# An antibody Fv against a homing endonuclease domain

A phenylalanine stands out from a helix near the start of the target, with charged side chains close by. The target is a LAGLIDADG homing endonuclease domain-containing protein from an unclassified Caudoviricetes virus, and the sequence may be just one of its domains.

Target sequence: MERVIKTVSFFLKCQGAKDFSINQRNNILYVSCSDKKDAIRELYDFIRFDYNPYHKNVLIPTLKNDFLLSIEVKQ

Starting antibody Fv: VH: QVQLQQSGAELMKPGASVKISCKSTGYSGEYSFVEWIKQRPGHGLEWIGEILPARGMANYNEKFKGKATFTADTSSNTAYMQLSSLTFEDSAVYYCARDNGDTDSAPMEYWGQGTSVTVSS VL: DIVMTQSPSSLSASLGGRVTITCKASQDIRGNLGWYQHRPGKGPRLLIHYANRLHPGIPSRFSGGGSGRDYSFNISNLEPEDIATYYCLQEYGTPTFGGGTKLEIK

All structures and binding outcomes here are computed predictions, not measurements. Each mutant is built from the incumbent, the best design so far, and compared with it. Antibody residues are marked heavy or light and numbered sequentially along each chain; the others belong to the target.

## Heavy CDR-H2 and its neighbours

What does heavy R55K do? Heavy Arg55 has no contacts we can trust, because the starting design cannot be placed reliably on the target. The predicted effect is positive, and the mutant becomes the incumbent. The complex now has a well-defined pose, with heavy Lys55 lying against Phe46 and forming a salt bridge with Asp50. Both residues are positively charged, so lysine's slimmer tip may simply fit this spot better.

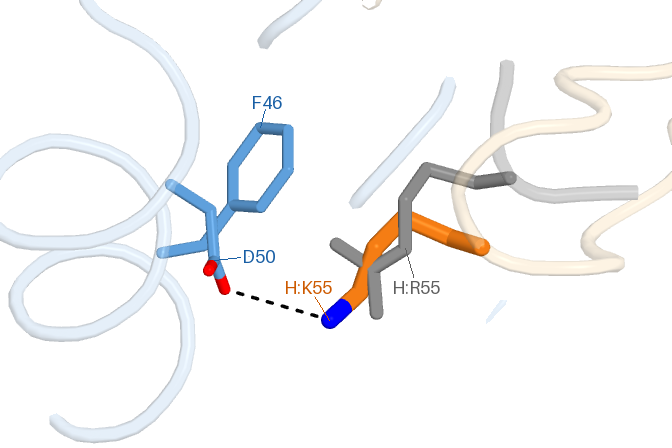
Heavy R55K beside Phe46 and Asp50, with the old side chain in gray, the new one in orange and target residues in blue. In every panel, a dashed line is a polar contact in that particular model; the discussion ignores those that don't recur across predictions.

How does heavy L52N fare? In the incumbent, heavy Leu52 rests on the ring of Phe10. The mutant scores far below the incumbent, and its pose is uncertain. Asparagine is close to leucine in size, but its amide needs hydrogen-bond partners, so it is probably a poor substitute for a nonpolar contact with this ring.

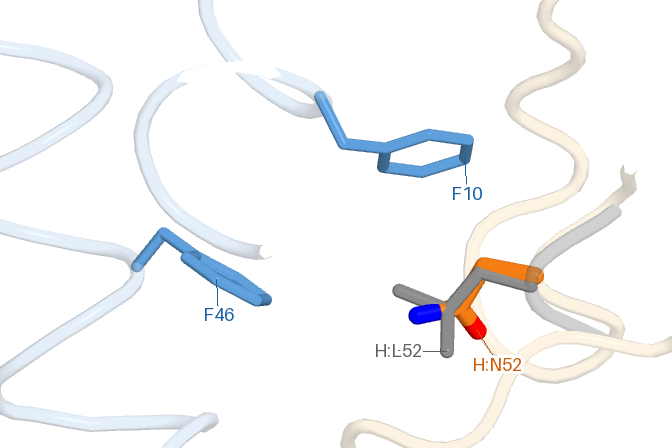
Heavy L52N, laid onto the earlier design's pose, near Phe10 and Phe46.

What about heavy F33I together with heavy L52V? Heavy Phe33 covers Lys6, Thr7 and Phe10, while heavy Leu52 also meets Phe10. The predicted effect is strongly negative, and no dependable pose emerges. Both replacements are hydrophobic, but they are smaller and branch close to the backbone. Reach and shape may therefore matter here, though the pair cannot tell us which change does the harm.

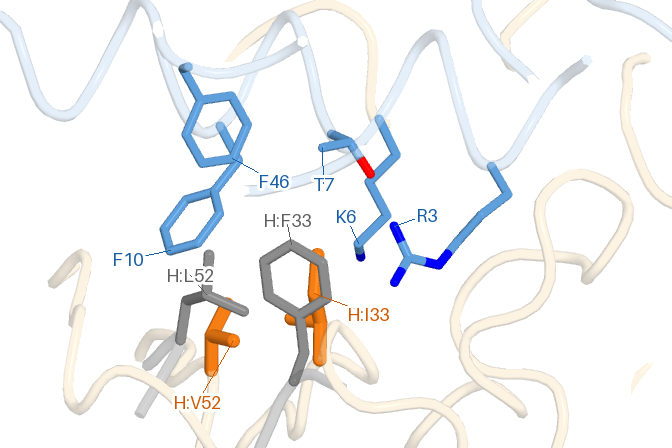
Heavy F33I and L52V facing Arg3, Lys6, Thr7, Phe10 and Phe46.

What follows from heavy G101R, in CDR-H3? Heavy Gly101 only grazes Pro53. This mutant falls far below the incumbent, with no settled position on the target. Arginine may crowd the space, bring positive charge too close to Arg3 and Lys6, or disfavor a backbone turn that glycine allows.

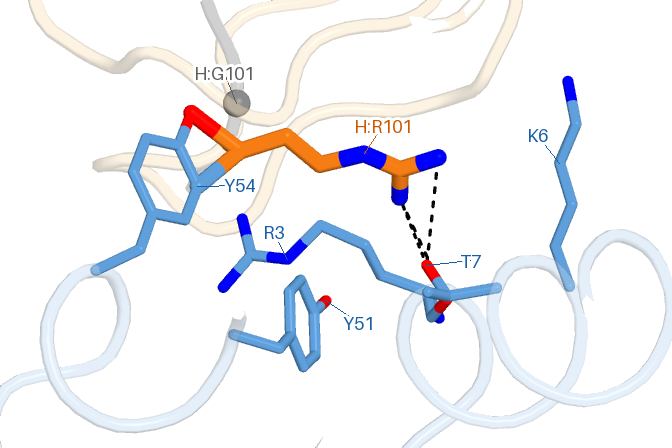
Heavy G101R among Arg3, Lys6, Thr7, Tyr51 and Tyr54.

How do heavy F33M and heavy A58P work out together? Heavy Phe33 lies across Lys6, Thr7 and Phe10, and heavy Ala58 brushes Phe10 and Cys14. The predicted effect is large and negative, leaving the pose unresolved. Methionine lacks phenylalanine's flat, rigid face, and proline could distort CDR-H2. Either might account for the loss.

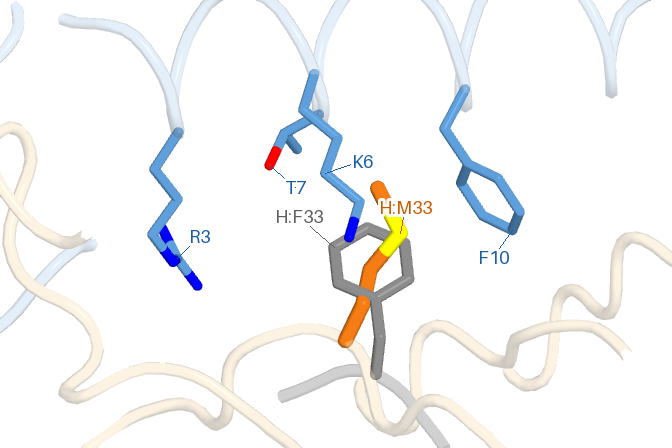
Heavy F33M near Arg3, Lys6, Thr7 and Phe10.

## Around heavy CDR-H3 and the light chain

What happens with heavy D104G? Heavy Asp104 makes no consistent contact with the target in the incumbent. The mutant scores below the incumbent and cannot be placed with confidence. The contacts do not explain this, although glycine could make the loop too flexible to hold its shape.

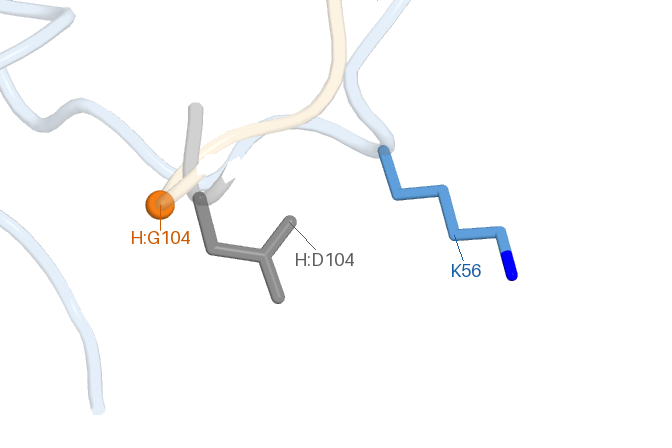
Heavy D104G with the target's Lys56.

Where do heavy L52P and heavy P107L take the design? Heavy Leu52 sits against Phe10, whereas heavy Pro107 has no regular partner on the target. The predicted effect is sharply negative, and the pose becomes unreliable. Moving prolines into and out of loops can reshape them, so either change could be responsible. Still, asparagine, valine and proline at heavy 52 all accompany large losses, which fits a need for leucine's nonpolar reach toward Phe10.

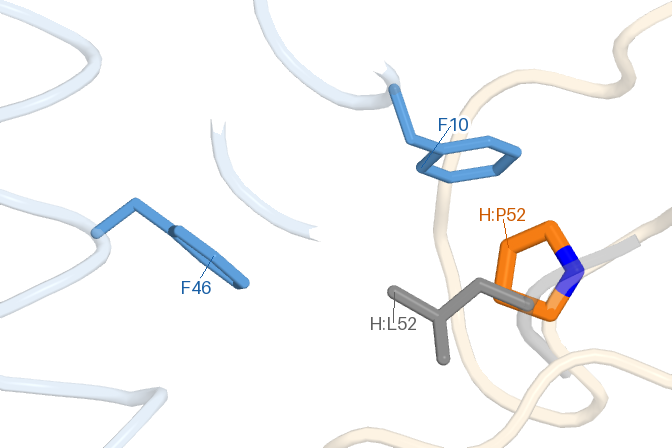
Heavy L52P, overlaid on the earlier design's pose, beside Phe10 and Phe46.

What comes of heavy N59G with heavy D104F? Heavy Asn59 leans on Phe10, and heavy Asp104 has no lasting target contact. The pair scores far below the incumbent and yields no trustworthy pose. Glycine removes a side chain from the edge of Phe10, while phenylalanine adds bulk to CDR-H3. Their effects cannot be separated.

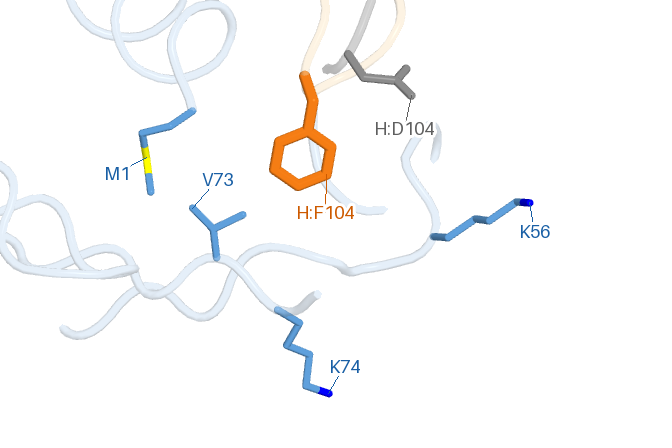
Heavy D104F with Met1, Lys56, Val73 and Lys74.

And heavy I51D with heavy D104L? Neither heavy Ile51 nor heavy Asp104 touches the target consistently. The predicted effect is about neutral, so the incumbent stays. The new side chains make no steady contacts either, although light Arg30 gains a hydrogen bond to Asn23 and the backbone of light Tyr50 gains one to Glu2. Heavy 104 apparently need not be acidic in this setting, so lost charge alone is an unlikely explanation for the glycine result.

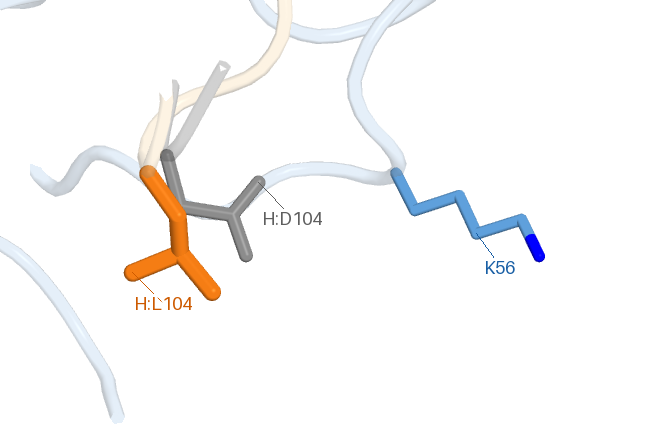
Heavy D104L with the target's Lys56.

What is the effect of light R53K? Light Arg53, in CDR-L2, makes only glancing contact with Glu2. The mutant scores roughly level with the incumbent and is not carried forward. Light Lys53 brushes Glu2 in the same way. With the charge preserved and so little contact, the shape of the side chain probably matters little.

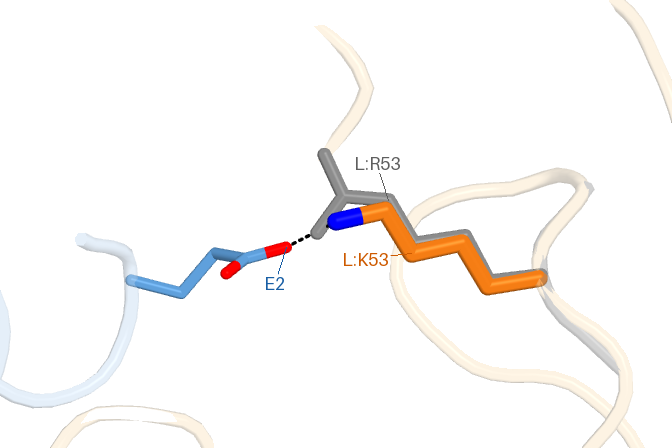
Light R53K near Glu2, with the old binder laid onto the new pose.

How does heavy D99L turn out? Heavy Asp99 forms a salt bridge with Arg3. The predicted effect is strongly negative, and the antibody no longer has a convincing placement. Leucine can offer arginine neither a counter-charge nor hydrogen bonds, so the lost pairing is the likely cause.

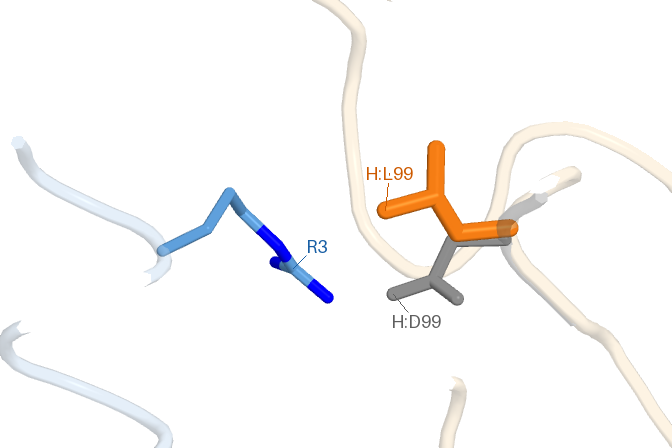
Heavy D99L, laid onto the earlier design's pose, opposite Arg3.

## Heavy CDR-H1 and CDR-H2

What do heavy E30K and heavy N59D do as a pair? Heavy Glu30 has no stable contact with the target, and heavy Asn59 rests against Phe10. The mutant scores above the incumbent and replaces it, so both changes carry forward. Heavy Lys30 finds no steady partner, heavy Asp59 keeps the Phe10 contact, and heavy Asp99 now also presses against Arg3. The acid at heavy 59 may suit nearby Lys13, but no salt bridge appears, and neither change can be credited alone.

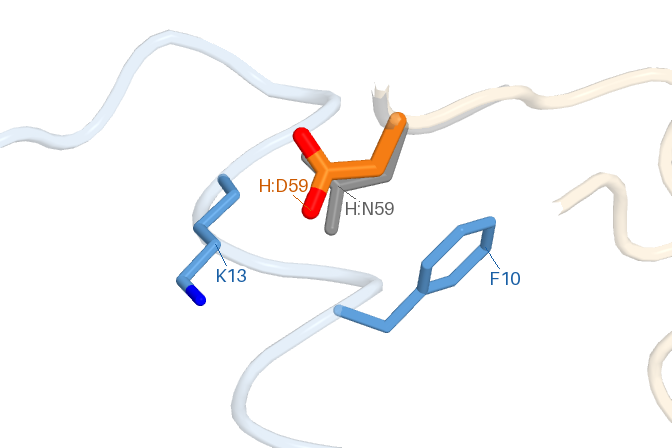
Heavy N59D beside Phe10 and Lys13.

What happens under heavy M57D? Heavy Met57 spreads over Phe10, Phe11 and Cys14. The predicted effect is large and negative, with the pose in doubt. These target residues form a nonpolar patch that suits a long, adaptable side chain. Aspartate would probably cover less of it and pay a price for burying its charge.

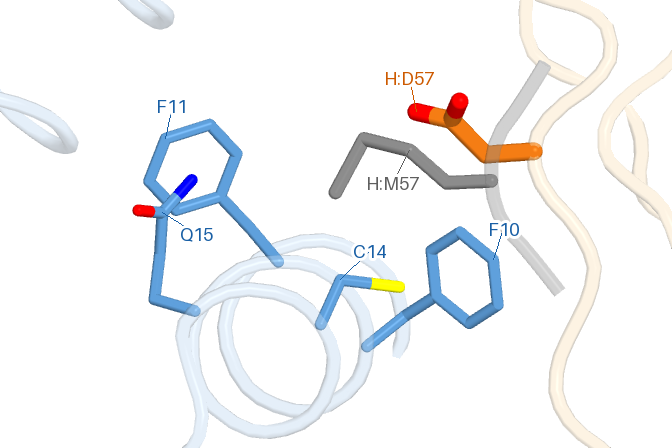
Heavy M57D facing Phe10, Phe11, Cys14 and Gln15.

How does the design respond to heavy Y31N? Heavy Tyr31 nestles among Phe46, Asp50, Tyr51 and Asn52 and hydrogen-bonds to the backbone of Asp50. The mutant lands far below the incumbent and lacks a reliable pose. Asparagine can form hydrogen bonds too, but it is much shorter and has no ring. This region likely calls for a broad aromatic surface.

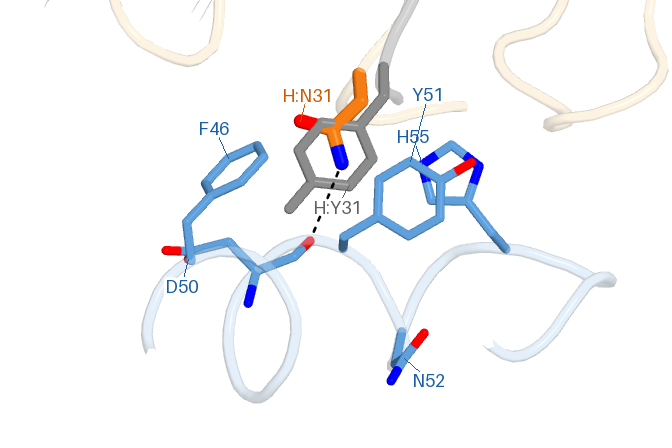
Heavy Y31N near Phe46, Asp50, Tyr51, Asn52 and His55.

What does heavy V34S bring? Heavy Val34 makes no sustained contact with the target. The predicted effect is negligible, and the incumbent is kept. Heavy Ser34 also stays clear of the target, which may explain the tolerance. The comparison says little about how well the antibody itself would fold.

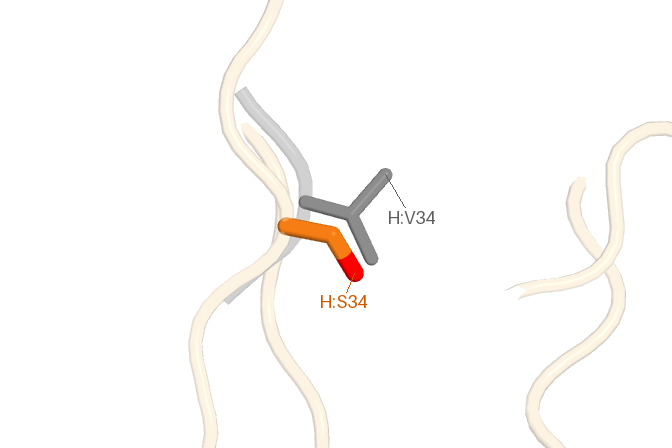
Heavy V34S, with no target residue close enough to be drawn.

## Heavy CDR-H3 and CDR-H1

What is the result of heavy D99Y? Heavy Asp99 now both lies against Arg3 and forms a salt bridge with it. The mutant scores far below the incumbent, and its placement is uncertain. An aromatic ring can stack with arginine, but tyrosine does not appear to substitute here. Together with the leucine result, this suggests that the position needs a compact, negatively charged side chain.

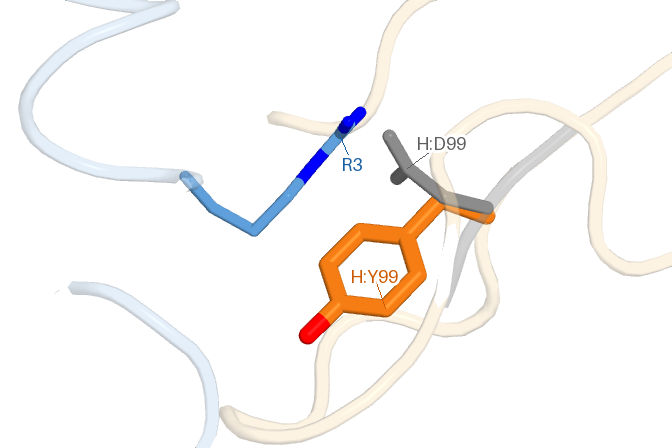
Heavy D99Y, overlaid on the earlier design's pose, opposite Arg3.

What about heavy S105L? Heavy Ser105 has only slight contact with Arg3. The predicted effect is positive, making this mutant the incumbent. Heavy Leu105 reaches Glu2, Arg3 and Lys6, and the gain may come from covering the nonpolar stems of these charged side chains. Other contacts shift as well. Heavy Tyr31 gives up packing against Phe46 and Asp50 while gaining Pro53 and a hydrogen bond to the backbone of Asn52. Heavy Asp59 meets Lys13, and heavy Asp99 loses its packing against Arg3.

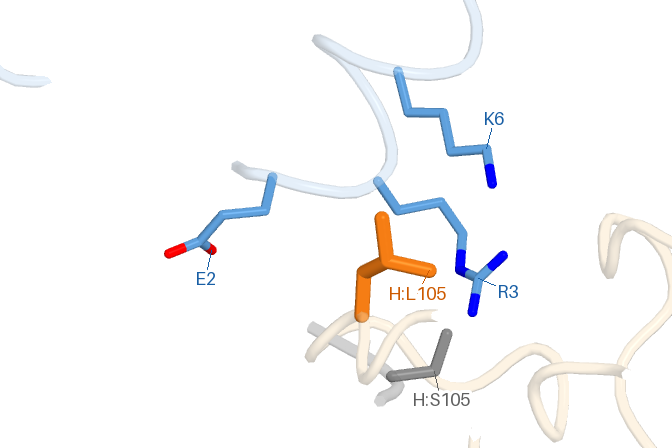
Heavy S105L alongside Glu2, Arg3 and Lys6.

How do heavy Y31W and heavy P107A fare together? Heavy Tyr31 lies against Tyr51, Asn52 and Pro53, hydrogen-bonds to the backbones of Asp50 and Asn52, and bonds to Arg3 through its own backbone. Heavy Pro107 has no consistent target contact. The mutant scores above the incumbent and takes its place. Heavy Trp31 keeps the Arg3 bond and spans Phe46, Asp50, Tyr51 and Pro53, without tyrosine's other hydrogen bonds. Heavy Ala107 just brushes Glu2.

CDR-H3 also rearranges. A backbone hydrogen bond to Arg3 passes from heavy Asp102 to heavy Thr103, and heavy Asp104 now touches Met1 and hydrogen-bonds to its backbone. Heavy Thr103 loses its packing on Tyr54, and heavy Leu105 its packing on Glu2. The larger ring, a loop freed from proline, or both could explain the gain.

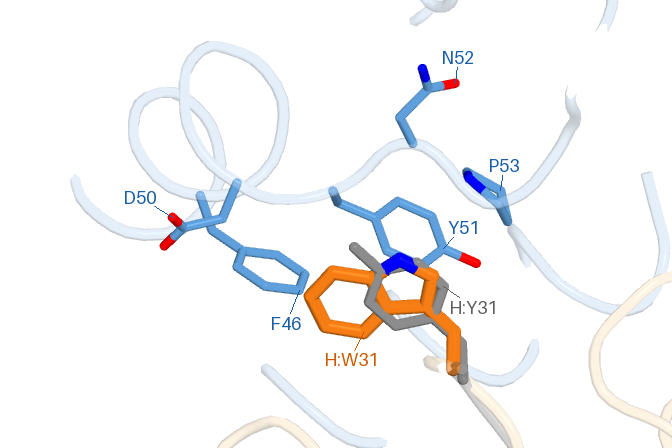
Heavy Y31W among Phe46, Asp50, Tyr51, Asn52 and Pro53.

## The whole interface

This mutant is the best design overall. It carries heavy E30K, Y31W, R55K, N59D, S105L and P107A, with the light chain unchanged. Its predicted binding is far better than that of the start, and its modelled interface is well defined.

Final antibody Fv: VH: QVQLQQSGAELMKPGASVKISCKSTGYSGKWSFVEWIKQRPGHGLEWIGEILPAKGMADYNEKFKGKATFTADTSSNTAYMQLSSLTFEDSAVYYCARDNGDTDLAAMEYWGQGTSVTVSS VL: DIVMTQSPSSLSASLGGRVTITCKASQDIRGNLGWYQHRPGKGPRLLIHYANRLHPGIPSRFSGGGSGRDYSFNISNLEPEDIATYYCLQEYGTPTFGGGTKLEIK

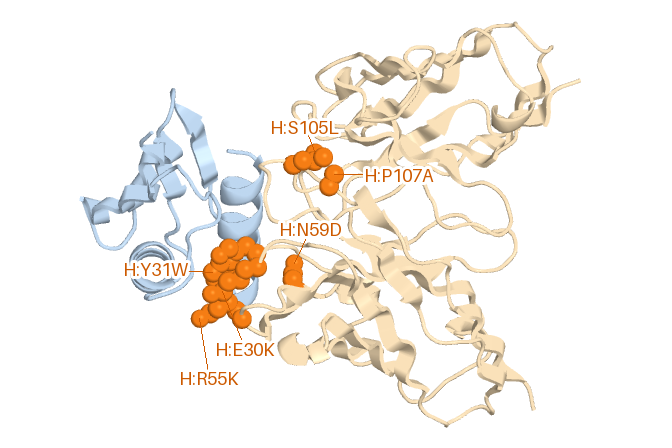
The whole final complex, with the target in pale blue, the binder in pale orange and side chains that differ from the start as orange spheres.

The predictions favor a largely nonpolar cover for Phe10 and its neighbours: an aromatic ring at heavy 33, leucine at heavy 52 and methionine at heavy 57, with heavy Asp59 at the edge by Lys13. Around Phe46 and the loop from Tyr51 to Pro53, they favor a large aromatic at heavy 31, with lysine at heavy 55 pairing with Asp50.

The positive charges on the helix are met by acids. Heavy Asp99 pairs with Arg3, and heavy Glu35 and Glu50, which no mutant tests, pair with Lys6. Leucine is favored over serine at heavy 105, although in the final model it contributes a backbone hydrogen bond to Arg3 while heavy Ala106 lies against Glu2, Arg3 and Lys6. Heavy Asp104 hydrogen-bonds to Tyr54 and the backbone of Met1 through Arg3, despite sitting near the like charge of Glu2. Light His49 also hydrogen-bonds to Glu2.

The predictions argue against polar or charged replacements at heavy 52 and 57, a small side chain at heavy 31, loss of the acid at heavy 99, arginine at heavy 101 and glycine at heavy 104. Replacing heavy Phe33 also looks risky, though it is only tested alongside other changes.